Changes to a nanobody against a Caldisphaera transcriptional regulator

The target was a transcriptional regulator from Caldisphaera, possibly just one domain of it. The site combined a helical, largely polar patch with neighboring strands and loops.

Target sequence: MSTIIKDILVYFEEQGPMSPGDVAQKLNVPRYKVLATIQCLSELGFLESLYSRGSYKIYQISLLGKNALERLKSEESLRDILEESLMNENLLKNNEKGKAEA

Starting nanobody: EVQLLESGGGLVQPGGSLRLSCAASGRTVSSLHMAWFRQAPGKERELVSEIQRDGDTDYADSVKGRFTISRDNSKNTLYLQMNSLKPEDTAVYYCNALDLSKSGIGEYWGQGTLVTVSS

Predicted complex (target, then binder):
């Protein structure tokens, strides 16, 4: 069974740039779930903001996001991918804090 | 290629109403993120209202409650209903479309239609 995160990444790879509303409409998933998921994927670097206009942003899949999608297609655990990405983000924050202290 | 053709501008008294139209070709209006911009003399072009492909709409604070963006898929036309017009609404109004595809973002503009609000 596909997850909403995998489905969103597949859709971005297939369709190119999209807004959260585009994703919600296409996948027939409640808008609030899609918005939360896209924000998370963007913060993890799997999606990147390409264009802002008015109240919405247009996103595209990043290179990191394409890599995550290929790992998901190869049956790698979504949990492991997300936790690895969260750990890397924490390491970046710790590195910048340690850099300032050194 | 998307082409946009505005109409409906003119001279109107304060408090009056106008409806602008933007006829689109090349793509359906429901497949585009569309917007109205305006540019007053000596000012930067500014976003007035937008409608996303999914139908979600938004408005600049200065026009909320007075202007309504809409589209008619059967006529492939975007509209801006402008009510309670004020002299500060005087500007050239432009139709704008973003065409999102695998090849990226295409941005298209109409030629503009002049709206003058004066007594």
């Amino acid at each position: 069974m596909s997850t909403i995160i995998k489905d969103i990444l597949v859709y971005f790879e297939e369709q190119g740039p999209m807004s959260p509303g585009d994703v919600a409409q296409k996948l027939n998933v409640p808008r609030y779930k899609v918005l939360a998921t896209i924000q998370c994927l963007s913060e993890l670097g799997f999606l990147e903001s390409l264009y802002s206009r008015g109240s919405y942003k247009i996103y595209q899949i990043s290179l990191l996001g394409k890599n995550a999608l290929e790992r998901l297609k190869s049956e790698e655990s979504l949990r492991d991918i997300l936790e690895e990405s969260l750990m890397n983000e924490n390491l970046l924050k710790n590195n910048e804090k340690g850099k300032a202290e050194a | 290629e998307v082409q946009l053709l505005e109409s409906g501008g003119g001279l109107v008294q304060p408090g009056g109403s106008l409806r602008l139209s933007c006829a689109a070709s090349g793509r359906t209006v429901s497949s585009l993120h569309m917007a109205w911009f305006r540019q007053a003399p000596g000012k930067e072009r500014e976003l007035v209202s937008e409608i996303q492909r999914d139908g979600d709409t938004d408005y600049a604070d200065s026009v909320k409650g007075r202007f309504t963006i809409s589209r008619d898929n059967s006529k492939n036309t975007l509209y801006l209903q402008m009510n309670s017009l004020k002299p500060e609404d005087t500007a050239v109004y432009y139709c704008n479309a973003l065409d999102l595809s695998k090849s990226g973002i295409g941005e298209y503009w109409g030629q503009g239609t002049l709206v003058t609000v004066s007594s």

Numbering runs sequentially along each chain, without an antibody scheme. All structures and binding changes here were computed, and none was measured.

The binder's CDR2 initially faced target Ser19, Asp22 and Arg31, while CDR3 lay across target Leu50, Tyr51 and Ile58. Each mutant was built on the best design so far and compared with it.

D54S with L98Y was predicted to diminish affinity. Binder Asp54 had formed a salt bridge with target Arg31, and Leu98 had packed against target Tyr51 and Arg53. The mutant could not be placed reliably, so neither the lost charge nor the added bulk could be singled out.

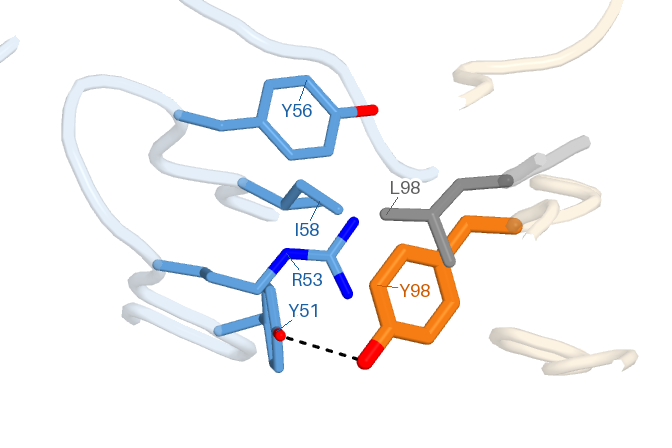
L98Y beside target Tyr51, Arg53, Tyr56 and Ile58, with the old side chain gray, the new one orange and target residues blue. In every panel, a dashed line is a polar contact in that particular model; the description keeps to bonds found in a majority of the models.

In the M34L mutant, predicted recognition of the target was essentially intact. Binder Met34 had only grazed target Arg53, and leucine made no lasting contact, suggesting a peripheral position. Methionine stayed.

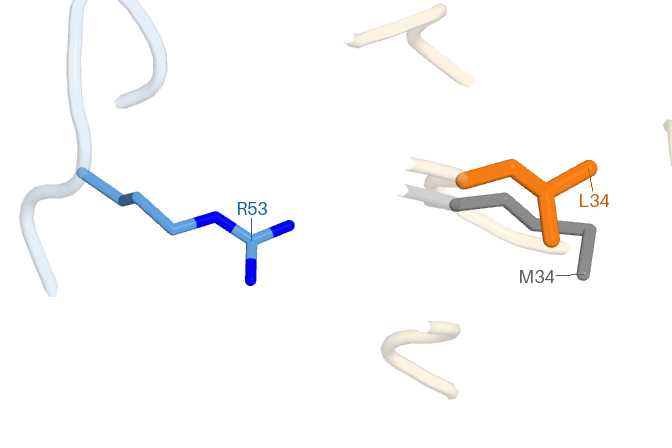
M34L near target Arg53.

Introducing R53Y and L98F sharply decreased predicted affinity. The pair removed binder Arg53's salt bridge to target Asp22 and again put a ring in place of Leu98. With no dependable model of the complex, the structural cause remained uncertain.

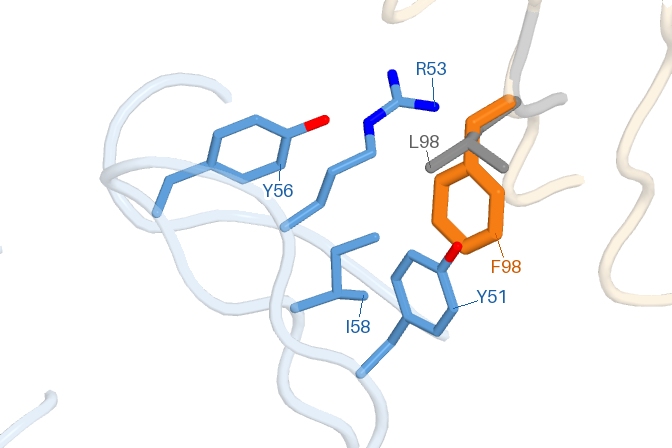
L98F, overlaid on the earlier design's pose, with target Tyr51, Arg53, Tyr56 and Ile58.

Q52E with D56W enhanced modelled affinity. Binder Glu52 kept glutamine's hydrogen bond to target Ser19 and added a salt bridge to Arg31, though it sat near the like-charged Asp22. Binder Trp56 packed on that same arginine, as aspartate had, but offered a broad aromatic face that generally suits a guanidinium group. Target Tyr56 also gained contacts with binder His33, Ala35 and Phe37. Either change might have been responsible, and both were carried forward.

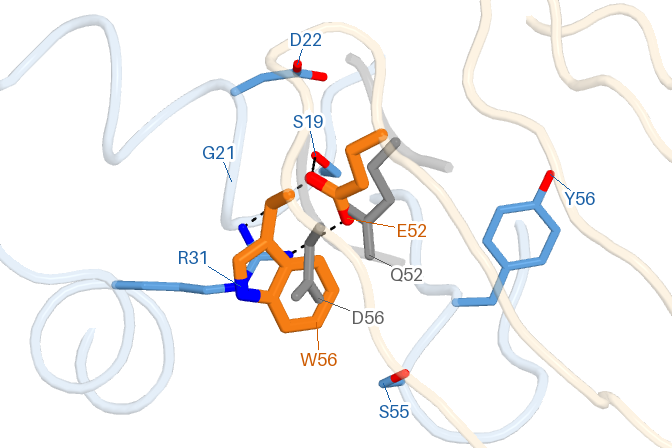
Q52E and D56W with target Ser19, Gly21, Asp22, Arg31, Ser55 and Tyr56.

In the I105L mutant, predicted recognition was poorer. Binder Ile105 had covered target Leu50, Tyr51 and Ile58, whereas leucine missed Leu50. The binder shifted, and its His33 lost hydrogen bonds to target Asp22 and Tyr56. Shape apparently mattered here as well as hydrophobicity.

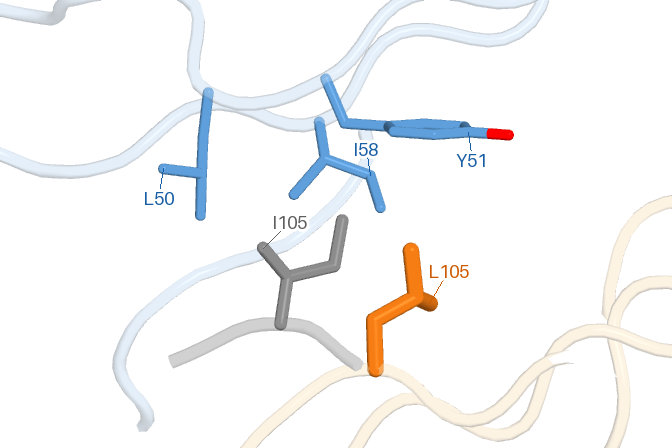
I105L against target Leu50, Tyr51 and Ile58.

Introducing E50G and R53Y decreased computed affinity. Glycine gave up binder Glu50's hydrogen bond to target Ser55 and its packing on Tyr56. Binder Tyr53 still rested against target Asp22 but could not supply arginine's complementary charge. Either loss could have contributed.

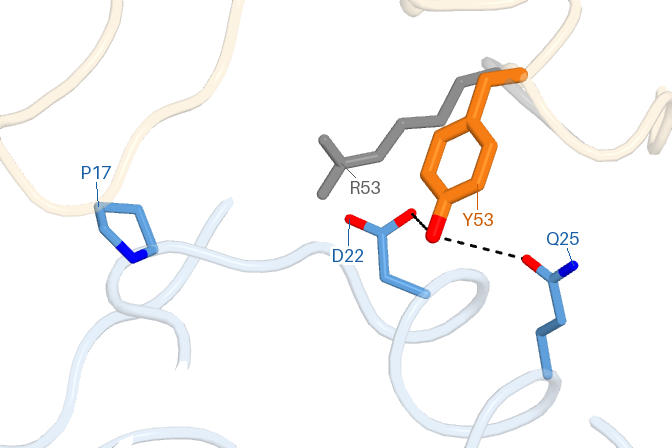
R53Y with target Pro17, Asp22 and Gln25.

N96V was predicted to diminish affinity greatly. Binder Asn96 had by then been hydrogen-bonded to target Tyr56, which valine's side chain could not do. The tyrosine also lost its contacts with the binder's His33 backbone and Phe37, so the asparagine probably helped seat it. A new salt bridge from binder Glu107 to target Arg53 did not compensate.

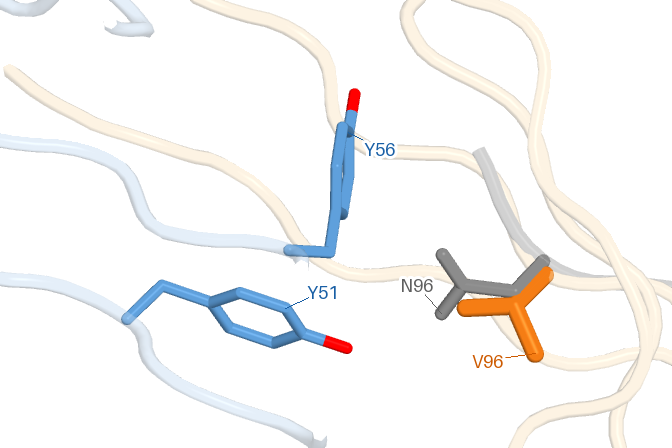
N96V beside target Tyr51 and Tyr56.

In the R53G and G104R mutant, modelled recognition was far poorer. The binder's salt bridge to target Asp22 disappeared, and its new Arg104 found no steady partner where glycine had brushed target Pro17. The missing bridge was a plausible cause, although replacing a flexible glycine might also have disturbed CDR3.

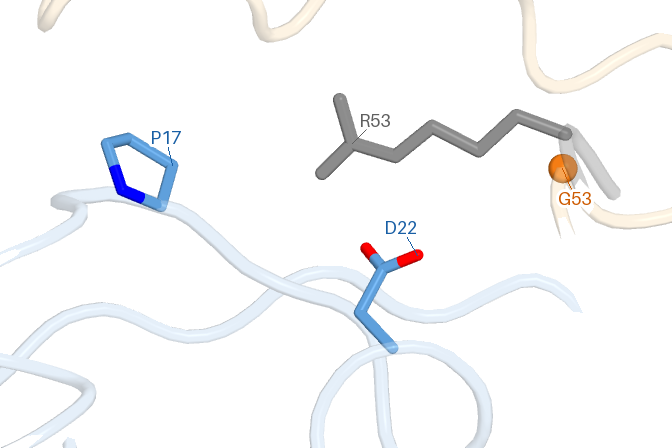
R53G near target Pro17 and Asp22.

Introducing H33L and I105Y increased predicted affinity. Binder Leu33 gave up histidine's hydrogen bonds to target Ser19 and Asp22, but packed on Ser19 and Ile58 and preserved the backbone bond to Tyr56. Binder Tyr105 covered target Leu50, Tyr51 and Ile58, as isoleucine had, with a larger surface. Better nonpolar packing may have explained the gain, though the changes were not separated. This became the best design so far.

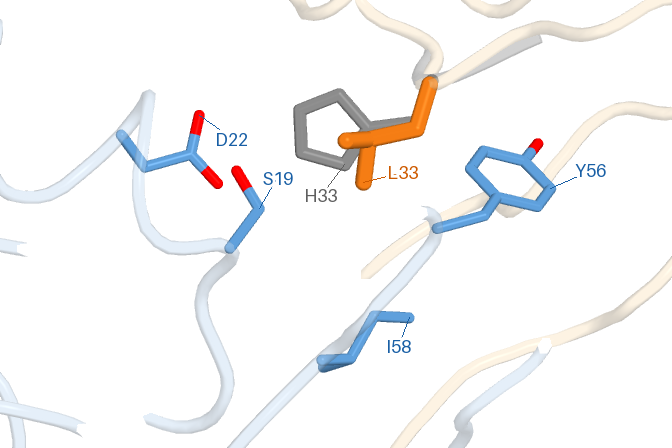
H33L among target Ser19, Asp22, Tyr56 and Ile58.

E50T enhanced computed affinity further and was kept. Threonine surrendered binder Glu50's hydrogen bonds to target Ser55 and the Tyr56 backbone but still packed on Tyr56, while binder Asp58 gained packing on Ser55. A compact, neutral side chain probably cost less to bury than a carboxylate and, unlike glycine, still supported the tyrosine.

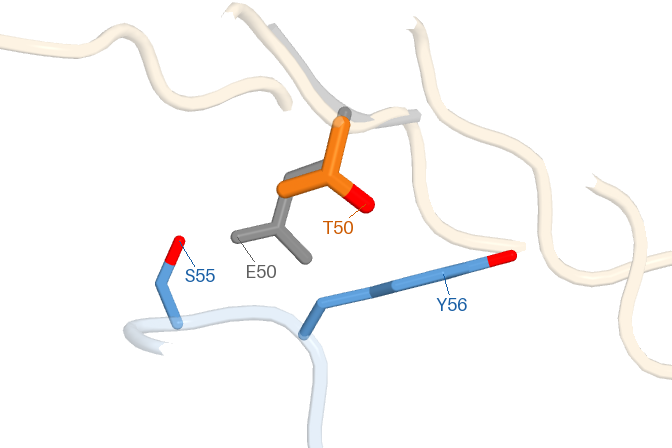
E50T beside target Ser55 and Tyr56.

In the L33W and S101Y mutant, predicted recognition was poorer. Binder Trp33 reached further along the target, from Ser55 to Ile58, but binder Thr50 came off target Tyr56 and Asp54 off target Gln25, suggesting crowding. Binder Tyr101, like serine, merely skimmed target Gln15 and Pro17.

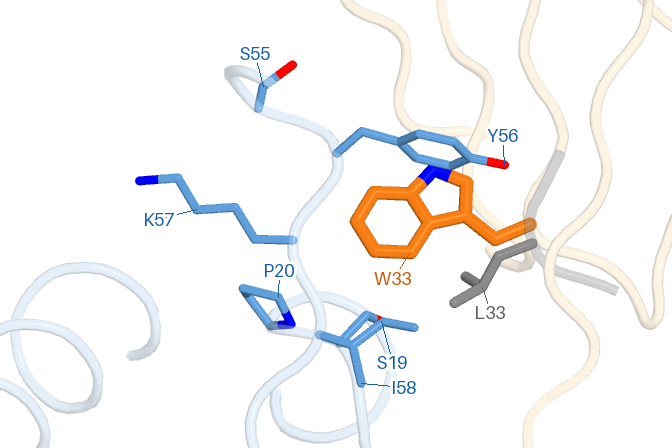
L33W with target Ser19, Pro20, Ser55, Tyr56, Lys57 and Ile58.

Introducing A97L decreased modelled affinity. Both side chains at this binder position scarcely reached target Tyr56. Binder Glu52 lost a hydrogen bond to the target's Gly21 backbone, but the local contacts offered no clear explanation.

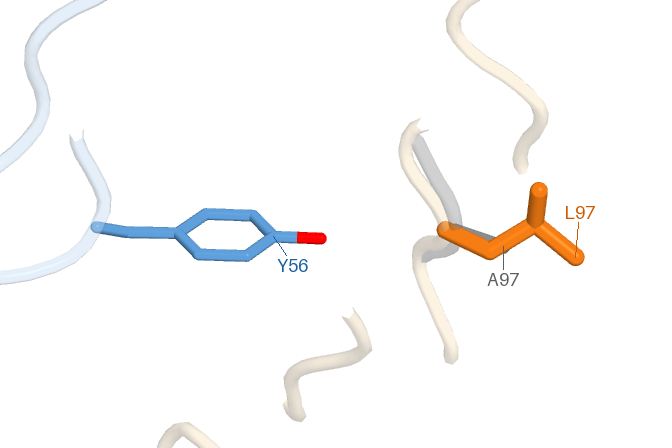
A97L near target Tyr56.

W56F with S101H was predicted to leave affinity about the same and was not adopted. Binder Phe56 packed on target Arg31 as tryptophan had, suggesting that a smaller ring could serve, while His101 only brushed target Pro17.

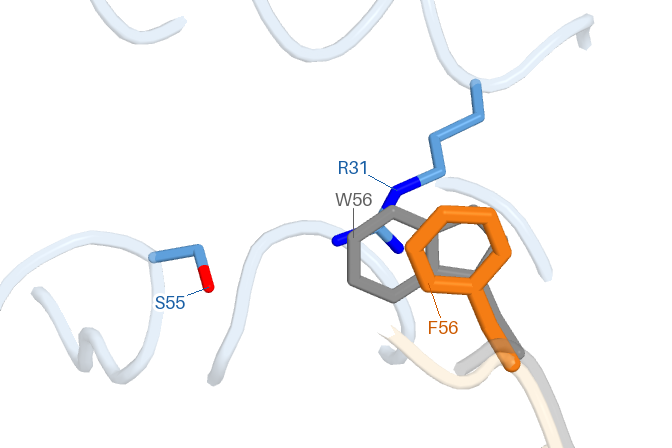
W56F with target Arg31 and Ser55.

In the L33F and E52D mutant, computed recognition was poorer. Binder Asp52 kept the hydrogen bond to target Ser19 but, being shorter, lost Arg31 and the Gly21 backbone while remaining near Asp22. It seemingly retained the repulsion without the compensating attraction. Binder Phe33 added packing on target Tyr56, but its own effect was unresolved.

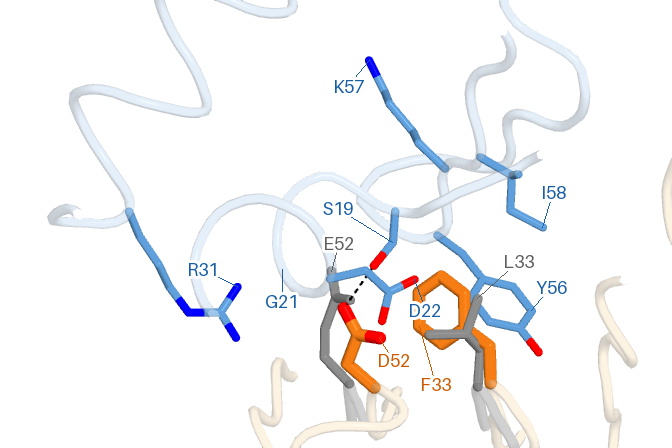
E52D and L33F with target Ser19, Gly21, Asp22, Arg31, Tyr56, Lys57 and Ile58.

Introducing M34L on this later background left predicted affinity roughly unchanged. Either residue made only glancing contact with target Tyr56, and despite small contact gains elsewhere, the binder kept methionine.

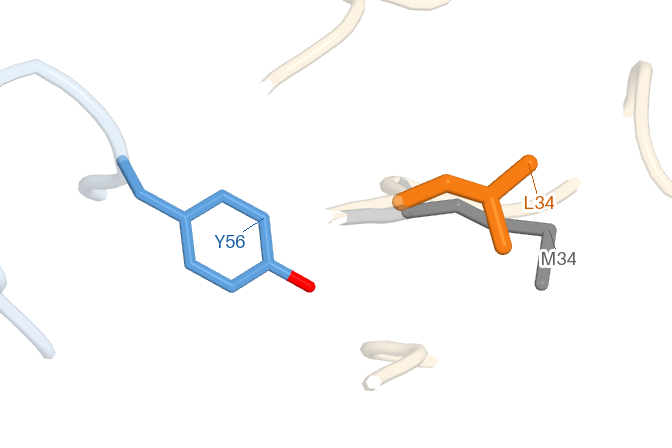
M34L near target Tyr56.

L100Y with K102V diminished modelled affinity. Binder Leu100 had packed on target Ile58; tyrosine also reached Pro17 and Met18 and hydrogen-bonded to Asp22. Binder Val102 packed on target Gln15, where lysine had been loosely associated. Binder Leu33 traded target Ser19 for Tyr56, hinting at rearrangement, but the added contacts left the decline unexplained.

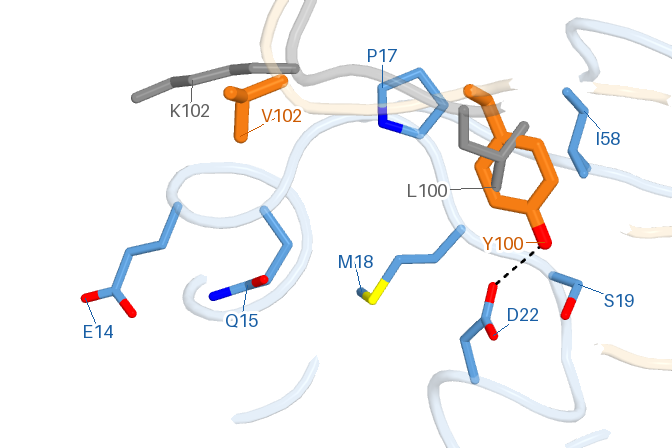
L100Y and K102V with target Glu14, Gln15, Pro17, Met18, Ser19, Asp22 and Ile58.

In the S103R mutant, predicted recognition was intact. Neither side chain engaged the target steadily, so the added charge apparently had no partner, and serine was retained.

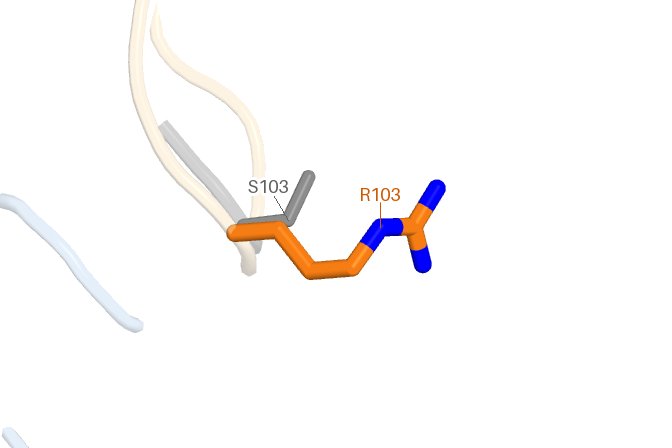
S103R, with no target residue near enough to draw.

Introducing S101Q and E107W greatly decreased computed affinity. Binder Gln101 remained marginal. Binder Trp107 packed on target Tyr51 but lacked glutamate's hydrogen bond to it, and binder Leu98 and Tyr105 both lost contact with that ring. Disruption around the tyrosine seemed the likelier cause, though it was not isolated.

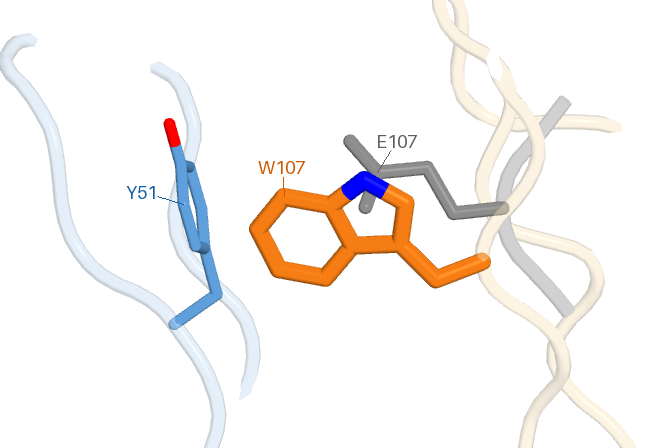
E107W against target Tyr51.

The best design overall carried H33L, E50T, Q52E, D56W and I105Y. It was predicted to bind far better than the starting nanobody, with a confidently modelled interface.

Final sequence: EVQLLESGGGLVQPGGSLRLSCAASGRTVSSLLMAWFRQAPGKERELVSTIERDGWTDYADSVKGRFTISRDNSKNTLYLQMNSLKPEDTAVYYCNALDLSKSGYGEYWGQGTLVTVSS

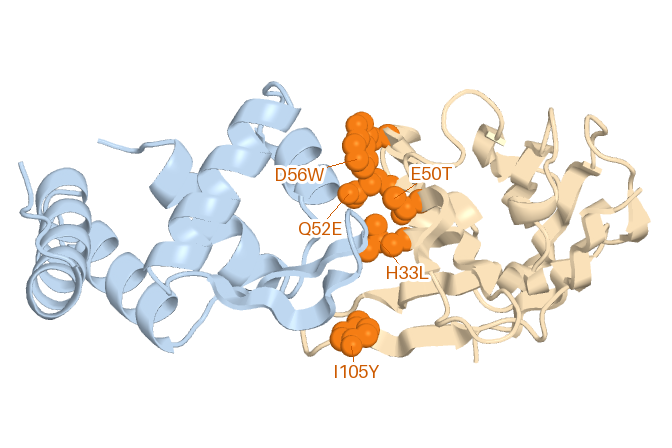
The final complex, with the target pale blue, the binder pale orange and the changed side chains as orange spheres.

Overall, the predictions favored a close fit around target Tyr56: a hydrogen-bonding Asn96, a compact, neutral Thr50 and a Leu33 backbone bond, supported by the binder's Ala35, Phe37 and Leu47. Target Leu50, Tyr51 and Ile58 suited nonpolar cover from binder Leu98, Leu100 and Tyr105, with Glu107 hydrogen-bonding to Tyr51. At the helical patch, the favored arrangement set binder Arg53 against target Asp22, and both a full-length Glu52 and an aromatic at binder position 56 against target Arg31. Binder positions 34 and 103 offered little.

The predictions argued against valine at binder position 96 and leucine at 97 or 105. Less certainly, since these came in pairs, they disfavored removing binder Arg53, shortening Glu52, or placing aromatics at 33, 98, 100 or 107, even when the larger side chain touched more of the target.